Substitutions in a nanobody directed at an acidic surface of SUMO

A surface rich in carboxylates is well solvated, so a binder that covers it must replace the displaced water with polar partners while fitting the few nonpolar groups on offer. The site considered here, on the small ubiquitin-related modifier (SUMO) from Streptophyta, poses this problem across loops and a short helical stretch. All structures and outcomes described are computed predictions, and no binding has been measured.

Target sequence: MSGAAIGEEEKKSANDQSDHINLKVKSQDGNEVFFRIKRSTQLKKLMKAYCDRLSVNFNAIAFLFDDCRLKAEQTPDELEMEDGDEIDAMLHQTGGTTL

Starting nanobody (VHH) sequence: EVQLVESGGGLVEAGGSLRLSCVASGLTSKRYILAWFRQVPGQEREFVSHISWLVGRTYYADSVKGRFTISRDNAKNAMYLQMNELKPDDTAVYYCAAVPIALFPSTAPEGFSFWGQGTQVTVSS

The predicted pose of the binder on its target:
């Protein structure tokens, strides 16, 4: 249901209040997971955490932002993501959800 | 559909200035990279500068740093290139290009999705 922000939280620096953002990952089957990550962190970390949570292969999910497929090495900062932005998680396989 | 139309090219003496404009229409999101490239006949397109549409983050090729300034005006759907201290080596056709930020891999021209028709800049010695 929700992403855990506590275990991924980094210590706040004096002038870096905007260095973390909250992102929502939405799937077509109604699942929503929330992540709080550093703007400089590669999205691979979020993608891997999401796939692990759903017990699916890393390559089974396409992650879309602004209708474009994301790459694992991209960061929120380079994509100019804002707090509260949404990523769509699309399952590649027909009938492929693992329970 | 994204459409890009350049203007402002012309003939100018070395040491002079020129301002190029690129009017962009059909930007369906605020998250694009807009860029200027230039091309001399018989050569590949060369990166000049790019700007992010949303926050206005800029980058310049080393050959133009300190002389050229890229800017944009979201209200007018326009990007600009202010070119100062022009040299004969700056003579080229200048192109406006655009790509969604999520698809932006590098300054290579193959990474850009949409292109204008170009505007000629000629710098006389």
């Amino acid at each position: 249901m929700s992403g855990a922000a506590i275990g991924e939280e980094e210590k706040k620096s004096a002038n870096d209040q905007s260095d973390h953002i909250n992102l929502k990952v939405k799937s077509q089957d109604g699942n929503e997971v929330f992540f709080r990550i550093k703007r400089s962190t590669q999205l691979k970390k979020l993608m891997k955490a999401y796939c692990d949570r759903l017990s699916v292969n890393f390559n089974a999910i396409a992650f879309l932002f602004d209708d474009c497929r994301l790459k694992a090495e991209q960061t929120p900062d380079e994509l100019e993501m804002e707090d509260g932005d949404e990523i769509d998680a699309m399952l590649h396989q027909t009938g492929g959800t693992t329970l | 559909e994204v459409q890009l139309v350049e203007s402002g090219g012309g003939l100018v003496e070395a040491g002079g200035s020129l301002r190029l404009s690129c009017v962009a229409s059909g930007l369906t999101s605020k998250r694009y990279i807009l860029a200027w490239f230039r091309q001399v006949p018989g050569q590949e397109r060369e990166f000049v500068s790019h700007i992010s549409w949303l926050v206005g983050r800029t980058y310049y090729a080393d050959s133009v740093k300190g002389r050229f300034t890229i800017s944009r005006d979201n209200a007018k759907n326009a990007m600009y290139l202010q070119m100062n201290e022009l040299k004969p080596d700056d003579t080229a056709v200048y192109y406006c290009a655009a790509v969604p930020i999520a698809l932006f891999p590098s300054t290579a021209p193959e990474g850009f999705s949409f292109w204008g028709q170009g505007t000629q800049v000629t710098v006389s010695s």

Residues are numbered sequentially along each chain, not by an antibody scheme. In the starting model, the binder's CDR1 meets target Phe65, Asp66, Glu80 and Asp85, and its CDR2 meets Asp77 and Glu80. CDR3 lies against target Cys68, Gln74, Leu79 and Glu80. Each variant is built from and compared with the baseline, the best design up to that point.

Ile101Thr alters a CDR3 residue that rests against target Leu79 and Glu80. Predicted binding after this substitution is greatly reduced. The variant cannot be placed reliably, so its contacts are unknown. Threonine keeps the β-branch but is smaller and polar, which plausibly makes it a poor partner for the target leucine.

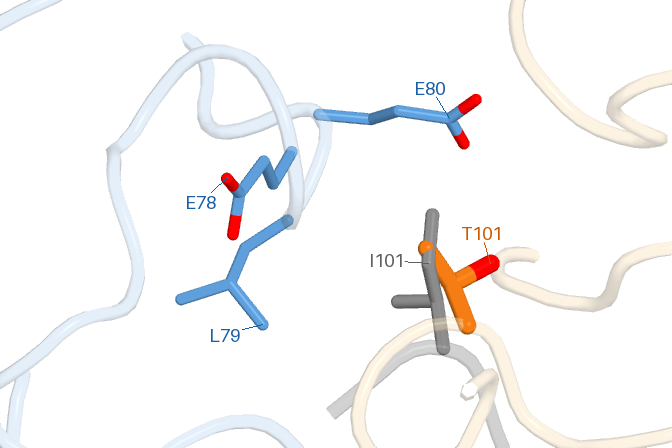
Ile101Thr near target Glu78, Leu79 and Glu80, with the old side chain in gray, the new one in orange and target residues in blue. These views use one predicted model apiece and draw its polar contacts as dashes; the discussion ignores those that don't recur across predictions.

Arg31Pro+Ser52Met changes CDR1 and CDR2 together. Binder Arg31 lies against target Phe65, forms a salt bridge with Asp85 and hydrogen-bonds to the Glu80 backbone, while binder Ser52 also hydrogen-bonds to Glu80. Once the pair is introduced, the modelled interaction weakens sharply, and no dependable arrangement emerges. Neither new side chain can donate a hydrogen bond, though the variant does not show which loss matters more.

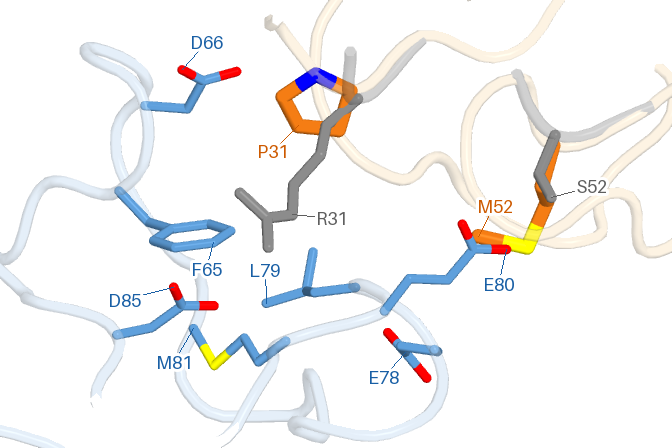
Arg31Pro+Ser52Met overlaid on the baseline pose, near target Phe65, Glu80 and Asp85.

Arg31Val replaces only the arginine that reaches target Phe65, Glu80 and Asp85. Carrying it, the binder is predicted to be severely impaired relative to the baseline, and its position becomes uncertain. A short hydrocarbon side chain apparently cannot stand in for one that spans an aromatic ring and a carboxylate.

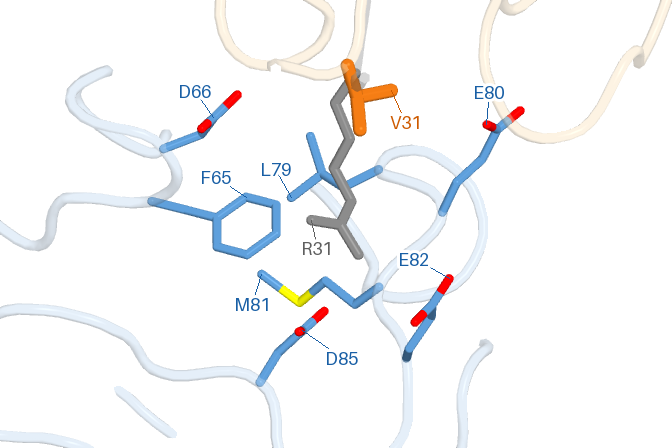
Arg31Val overlaid on the baseline pose, near target Phe65, Glu80 and Asp85.

In Ser29Lys+Leu54Asn, the outgoing CDR1 serine hydrogen-bonds to target Asp66, and the CDR2 leucine only grazes Glu80 and Glu82. Per the model, the pair probably impairs recognition of the target. Binder Asn54 hydrogen-bonds to Glu82 and, through its backbone, to Glu80. Binder Lys30 now touches target Cys68, and Arg31 gains a backbone hydrogen bond to Asp66, but the new Lys29 scarcely meets that aspartate. Losing the serine's bond may outweigh these gains, although neither substitution is isolated.

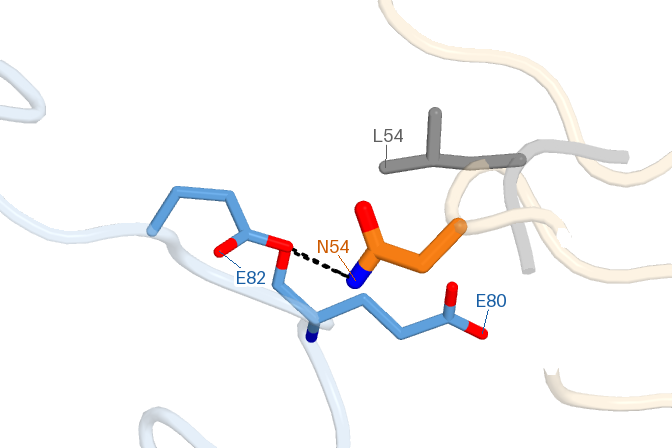
Leu54Asn beside target Glu80 and Glu82.

Ile101Met+Ala102Thr changes neighbours in CDR3. The isoleucine contacts target Leu79 and Glu80, and the alanine touches Cys68 while its backbone hydrogen-bonds to Gln74. The prediction flags this variant as much looser than the baseline, with no well-defined complex. A more flexible chain at 101, a hydroxyl in the nonpolar surroundings of 102, or both could be responsible.

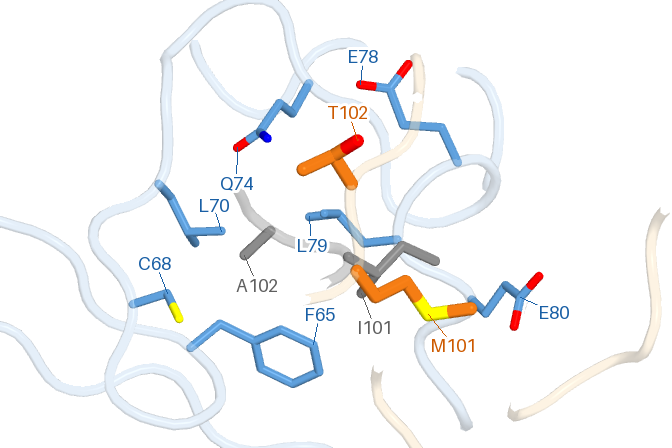
Ile101Met+Ala102Thr overlaid on the baseline pose, near target Cys68, Gln74, Leu79 and Glu80.

Val55Thr+Ile101Leu replaces a CDR2 valine resting on target Glu80 and the isoleucine against Leu79 and Glu80. Computed binding after these substitutions is greatly reduced, and new contacts cannot be assigned. Both changes roughly preserve size, which suggests sensitivity to polarity at 55 or to branching at 101.

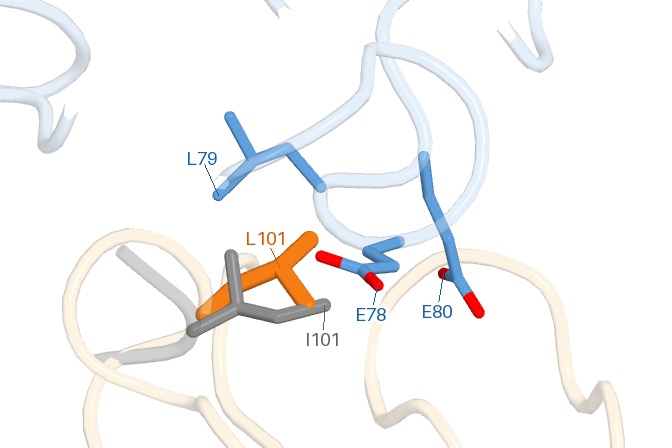
Ile101Leu beside target Glu78, Leu79 and Glu80.

Ala102Val enlarges the CDR3 residue that touches target Cys68 and bonds through its backbone to Gln74. Once it is introduced, the predicted interaction strengthens. Valine keeps both contacts and also reaches target Phe65 and Leu70, so its additional methyl groups probably fill nonpolar space that alanine leaves open. This variant becomes the baseline.

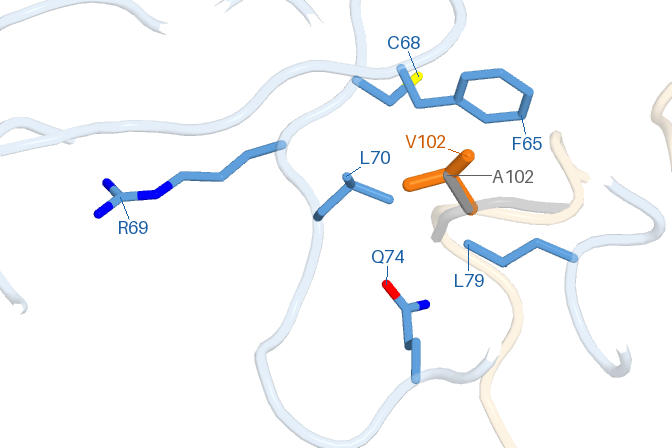
Ala102Val among target Phe65, Cys68, Leu70 and Gln74.

Arg31Lys+Ile101Trp exchanges the arginine on target Phe65 and Asp85 and the isoleucine on Leu79 and Glu80. Carrying both, the binder is expected to bind far less well than the baseline, and it finds no reliable orientation. Lysine retains the charge without the flat guanidinium group, and tryptophan adds considerable bulk. Either could disturb the fit.

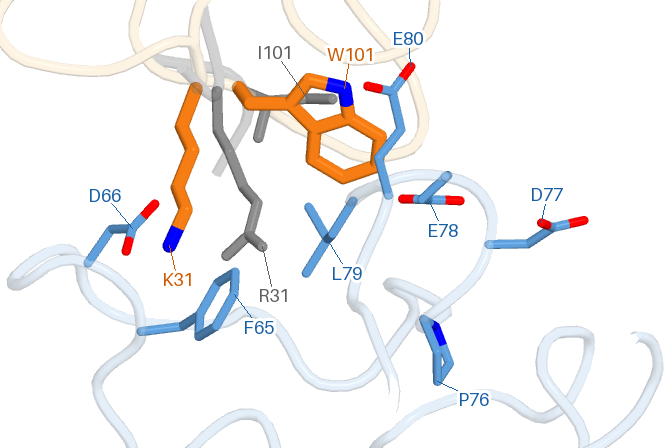
Arg31Lys+Ile101Trp overlaid on the baseline pose, near target Phe65, Asp66, Leu79 and Glu80.

Leu54Arg puts a positive charge where the CDR2 leucine brushes target Glu80 and Glu82. Per the model, it probably leaves recognition about as it was. The arginine lies against Glu82 and forms a salt bridge with it, while binder Ser29 loses its hydrogen bond to Asp66. The two changes may cancel, or an exposed ion pair may be worth little in water. The substitution is not retained.

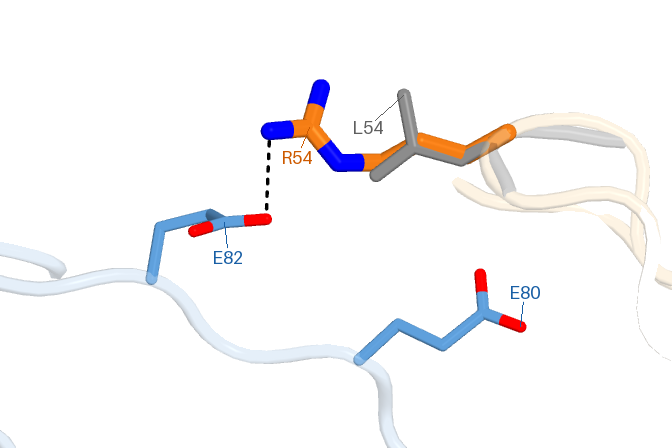
Leu54Arg beside target Glu80 and Glu82.

Arg31Gly+Val102Ala removes the side chain on target Phe65 and Asp85 and restores alanine where valine contacts Phe65, Cys68, Leu70 and Gln74. This variant is flagged in the prediction as far looser than the baseline, with its placement unresolved. Alanine is compatible with a defined complex in the starting design, so glycine is the likelier cause, although the reversion presumably contributes.

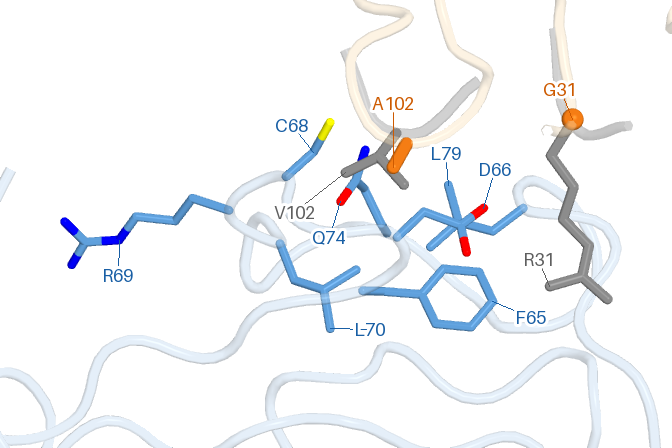
Arg31Gly+Val102Ala overlaid on the baseline pose, near target Phe65, Cys68 and Leu70.

Ser29Tyr+Leu103Gly replaces the serine bonded to target Asp66 and a CDR3 leucine that leans on Cys68. Predicted binding falls steeply, and no trustworthy geometry results. Tyrosine may be too long to bond as serine does, while glycine gives up packing and may loosen the loop. Their effects cannot be separated.

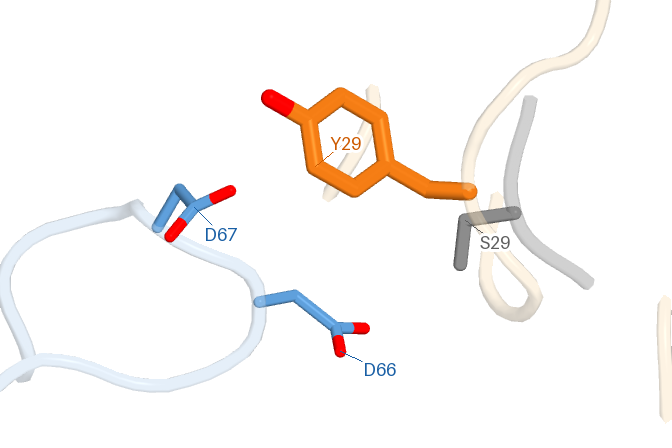
Ser29Tyr overlaid on the baseline pose, near target Asp66 and Asp67.

Ile101Phe places an aromatic ring where isoleucine meets target Leu79 and Glu80. With it in place, the modelled interaction weakens greatly and the complex is poorly defined. Hydrophobicity alone seems insufficient here. Together with the threonine result, this suggests a need for both nonpolar character and a particular shape.

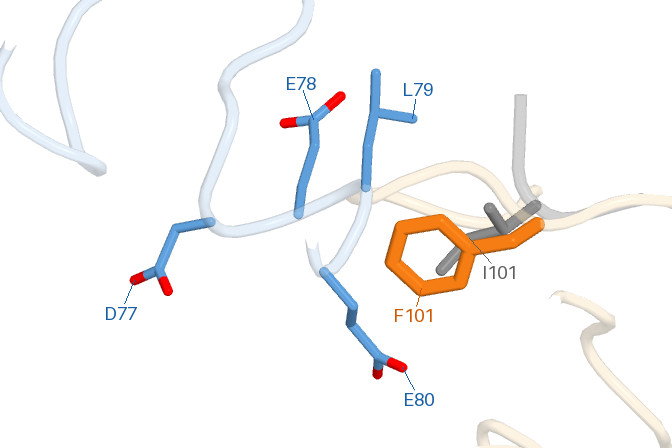
Ile101Phe overlaid on the baseline pose, near target Asp77, Glu78, Leu79 and Glu80.

Arg31Pro, now on its own, replaces the arginine contacting target Phe65 and Asp85. The binder carrying it is predicted to be heavily impaired, with no settled position on the target. Proline is thus damaging without Ser52Met. It may strain CDR1, but since valine also fares badly, loss of the arginine's contacts is the simpler explanation.

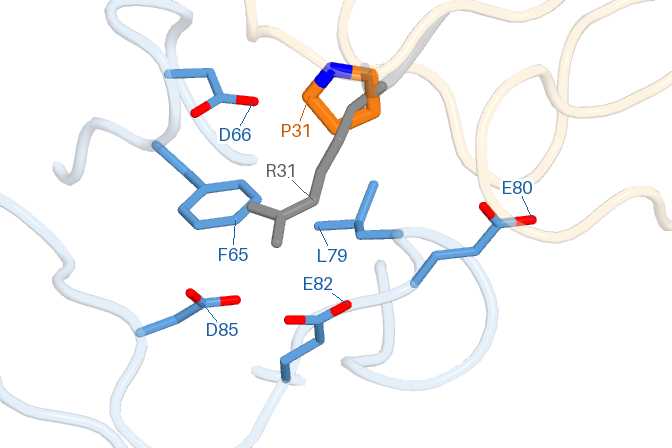
Arg31Pro overlaid on the baseline pose, near target Phe65, Glu80 and Asp85.

Ser29Asn+Pro100Lys changes the serine bonded to target Asp66 and a CDR3 proline that, in the baseline, only skims Cys68. Per the model, the pair probably enhances recognition. Binder Asn29 preserves the hydrogen bond to Asp66, while Lys100 lies along that aspartate, forms a salt bridge with it and hydrogen-bonds to its backbone. Binder Arg31 also comes to touch it. The convergence of two loops on one acidic residue plausibly explains the gain, though neither substitution can be credited alone. Both join Val102 in the baseline.

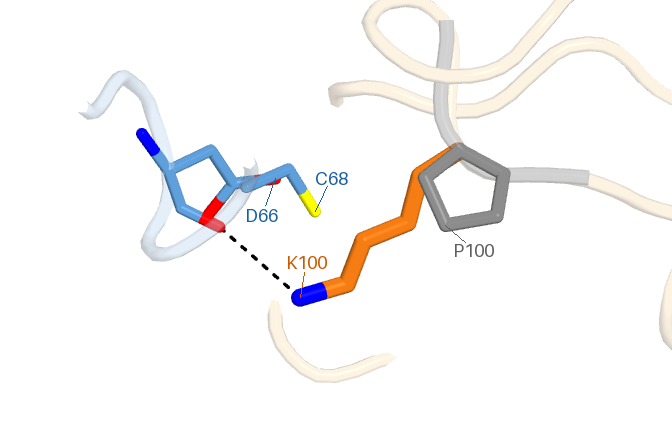
Pro100Lys beside target Asp66 and Cys68.

Val55Leu lengthens the CDR2 side chain resting on target Glu80. The prediction marks it as probably indistinguishable from the baseline. Leucine keeps that contact and adds a backbone hydrogen bond to Glu80, and binder Arg57 also settles against the glutamate. These additions bring no evident benefit, and the baseline stands.

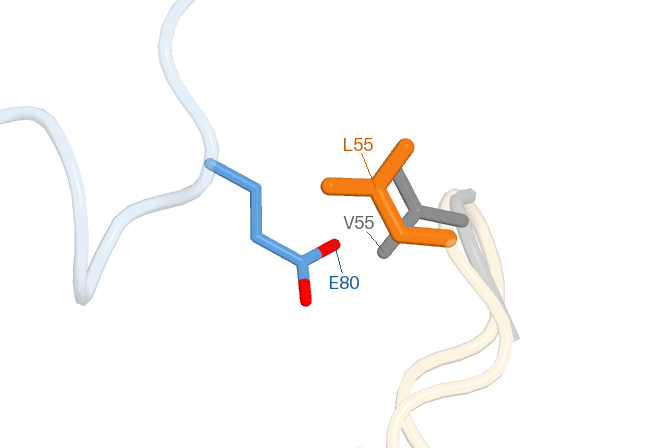
Val55Leu beside target Glu80.

Val55Leu+Pro105Ser combines the same change at target Glu80 with replacement of a CDR3 proline that has no persistent target contact. Predicted binding after these substitutions is improved. Binder Leu55 and Arg57 engage Glu80 as they do with Val55Leu alone, and Ser105 makes no lasting contact either. The comparison points to Pro105Ser, by itself or together with the leucine. The contacts do not explain the effect, although an altered CDR3 conformation is possible. Both substitutions are kept.

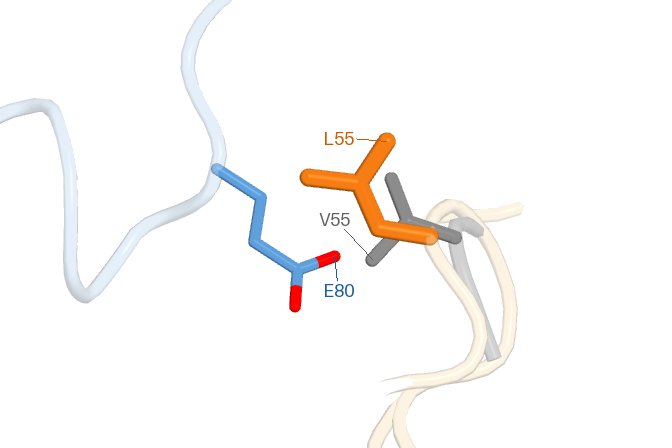
Val55Leu, from the variant that includes Pro105Ser, beside target Glu80.

The best design overall is Ser29Asn+Val55Leu+Pro100Lys+Ala102Val+Pro105Ser. It is predicted to bind far better than the starting nanobody, and its interface is modelled with confidence.

Final sequence: EVQLVESGGGLVEAGGSLRLSCVASGLTNKRYILAWFRQVPGQEREFVSHISWLLGRTYYADSVKGRFTISRDNAKNAMYLQMNELKPDDTAVYYCAAVKIVLFSSTAPEGFSFWGQGTQVTVSS

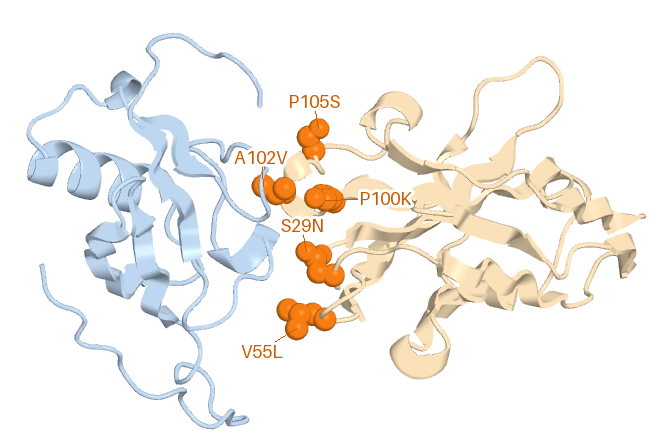
The whole final complex, with the target in pale blue, the binder in pale orange and side chains that differ from the start as orange spheres.

The predictions favor a closely fitted aliphatic centre bordered by partners for the target's carboxylates. The centre consists of binder Ile101 on target Leu79 and Glu80, with binder Val102 and Leu103 on Cys68 and the Val102 backbone bonded to Gln74. At the border, binder Arg31 spans target Phe65 and Asp85, while a short hydrogen-bonding residue at 29 and lysine at 100 share Asp66. Binder Ser52 and Leu55 engage target Glu80, and binder Arg57, which is never varied, pairs with Asp77. Serine at 105 is favored alongside Leu55 despite lacking a steady contact.

The predictions most clearly disfavor replacing Arg31 or Ile101, since every variant that does so fares much worse, including paired changes with lysine or leucine at these positions. Long side chains at 29 and glycine at 103 also warrant caution, although they appear only in double substitutions. Extra polar contacts from position 54 to target Glu82 bring no predicted gain in these variants, so a new bond is best judged together with what is lost elsewhere.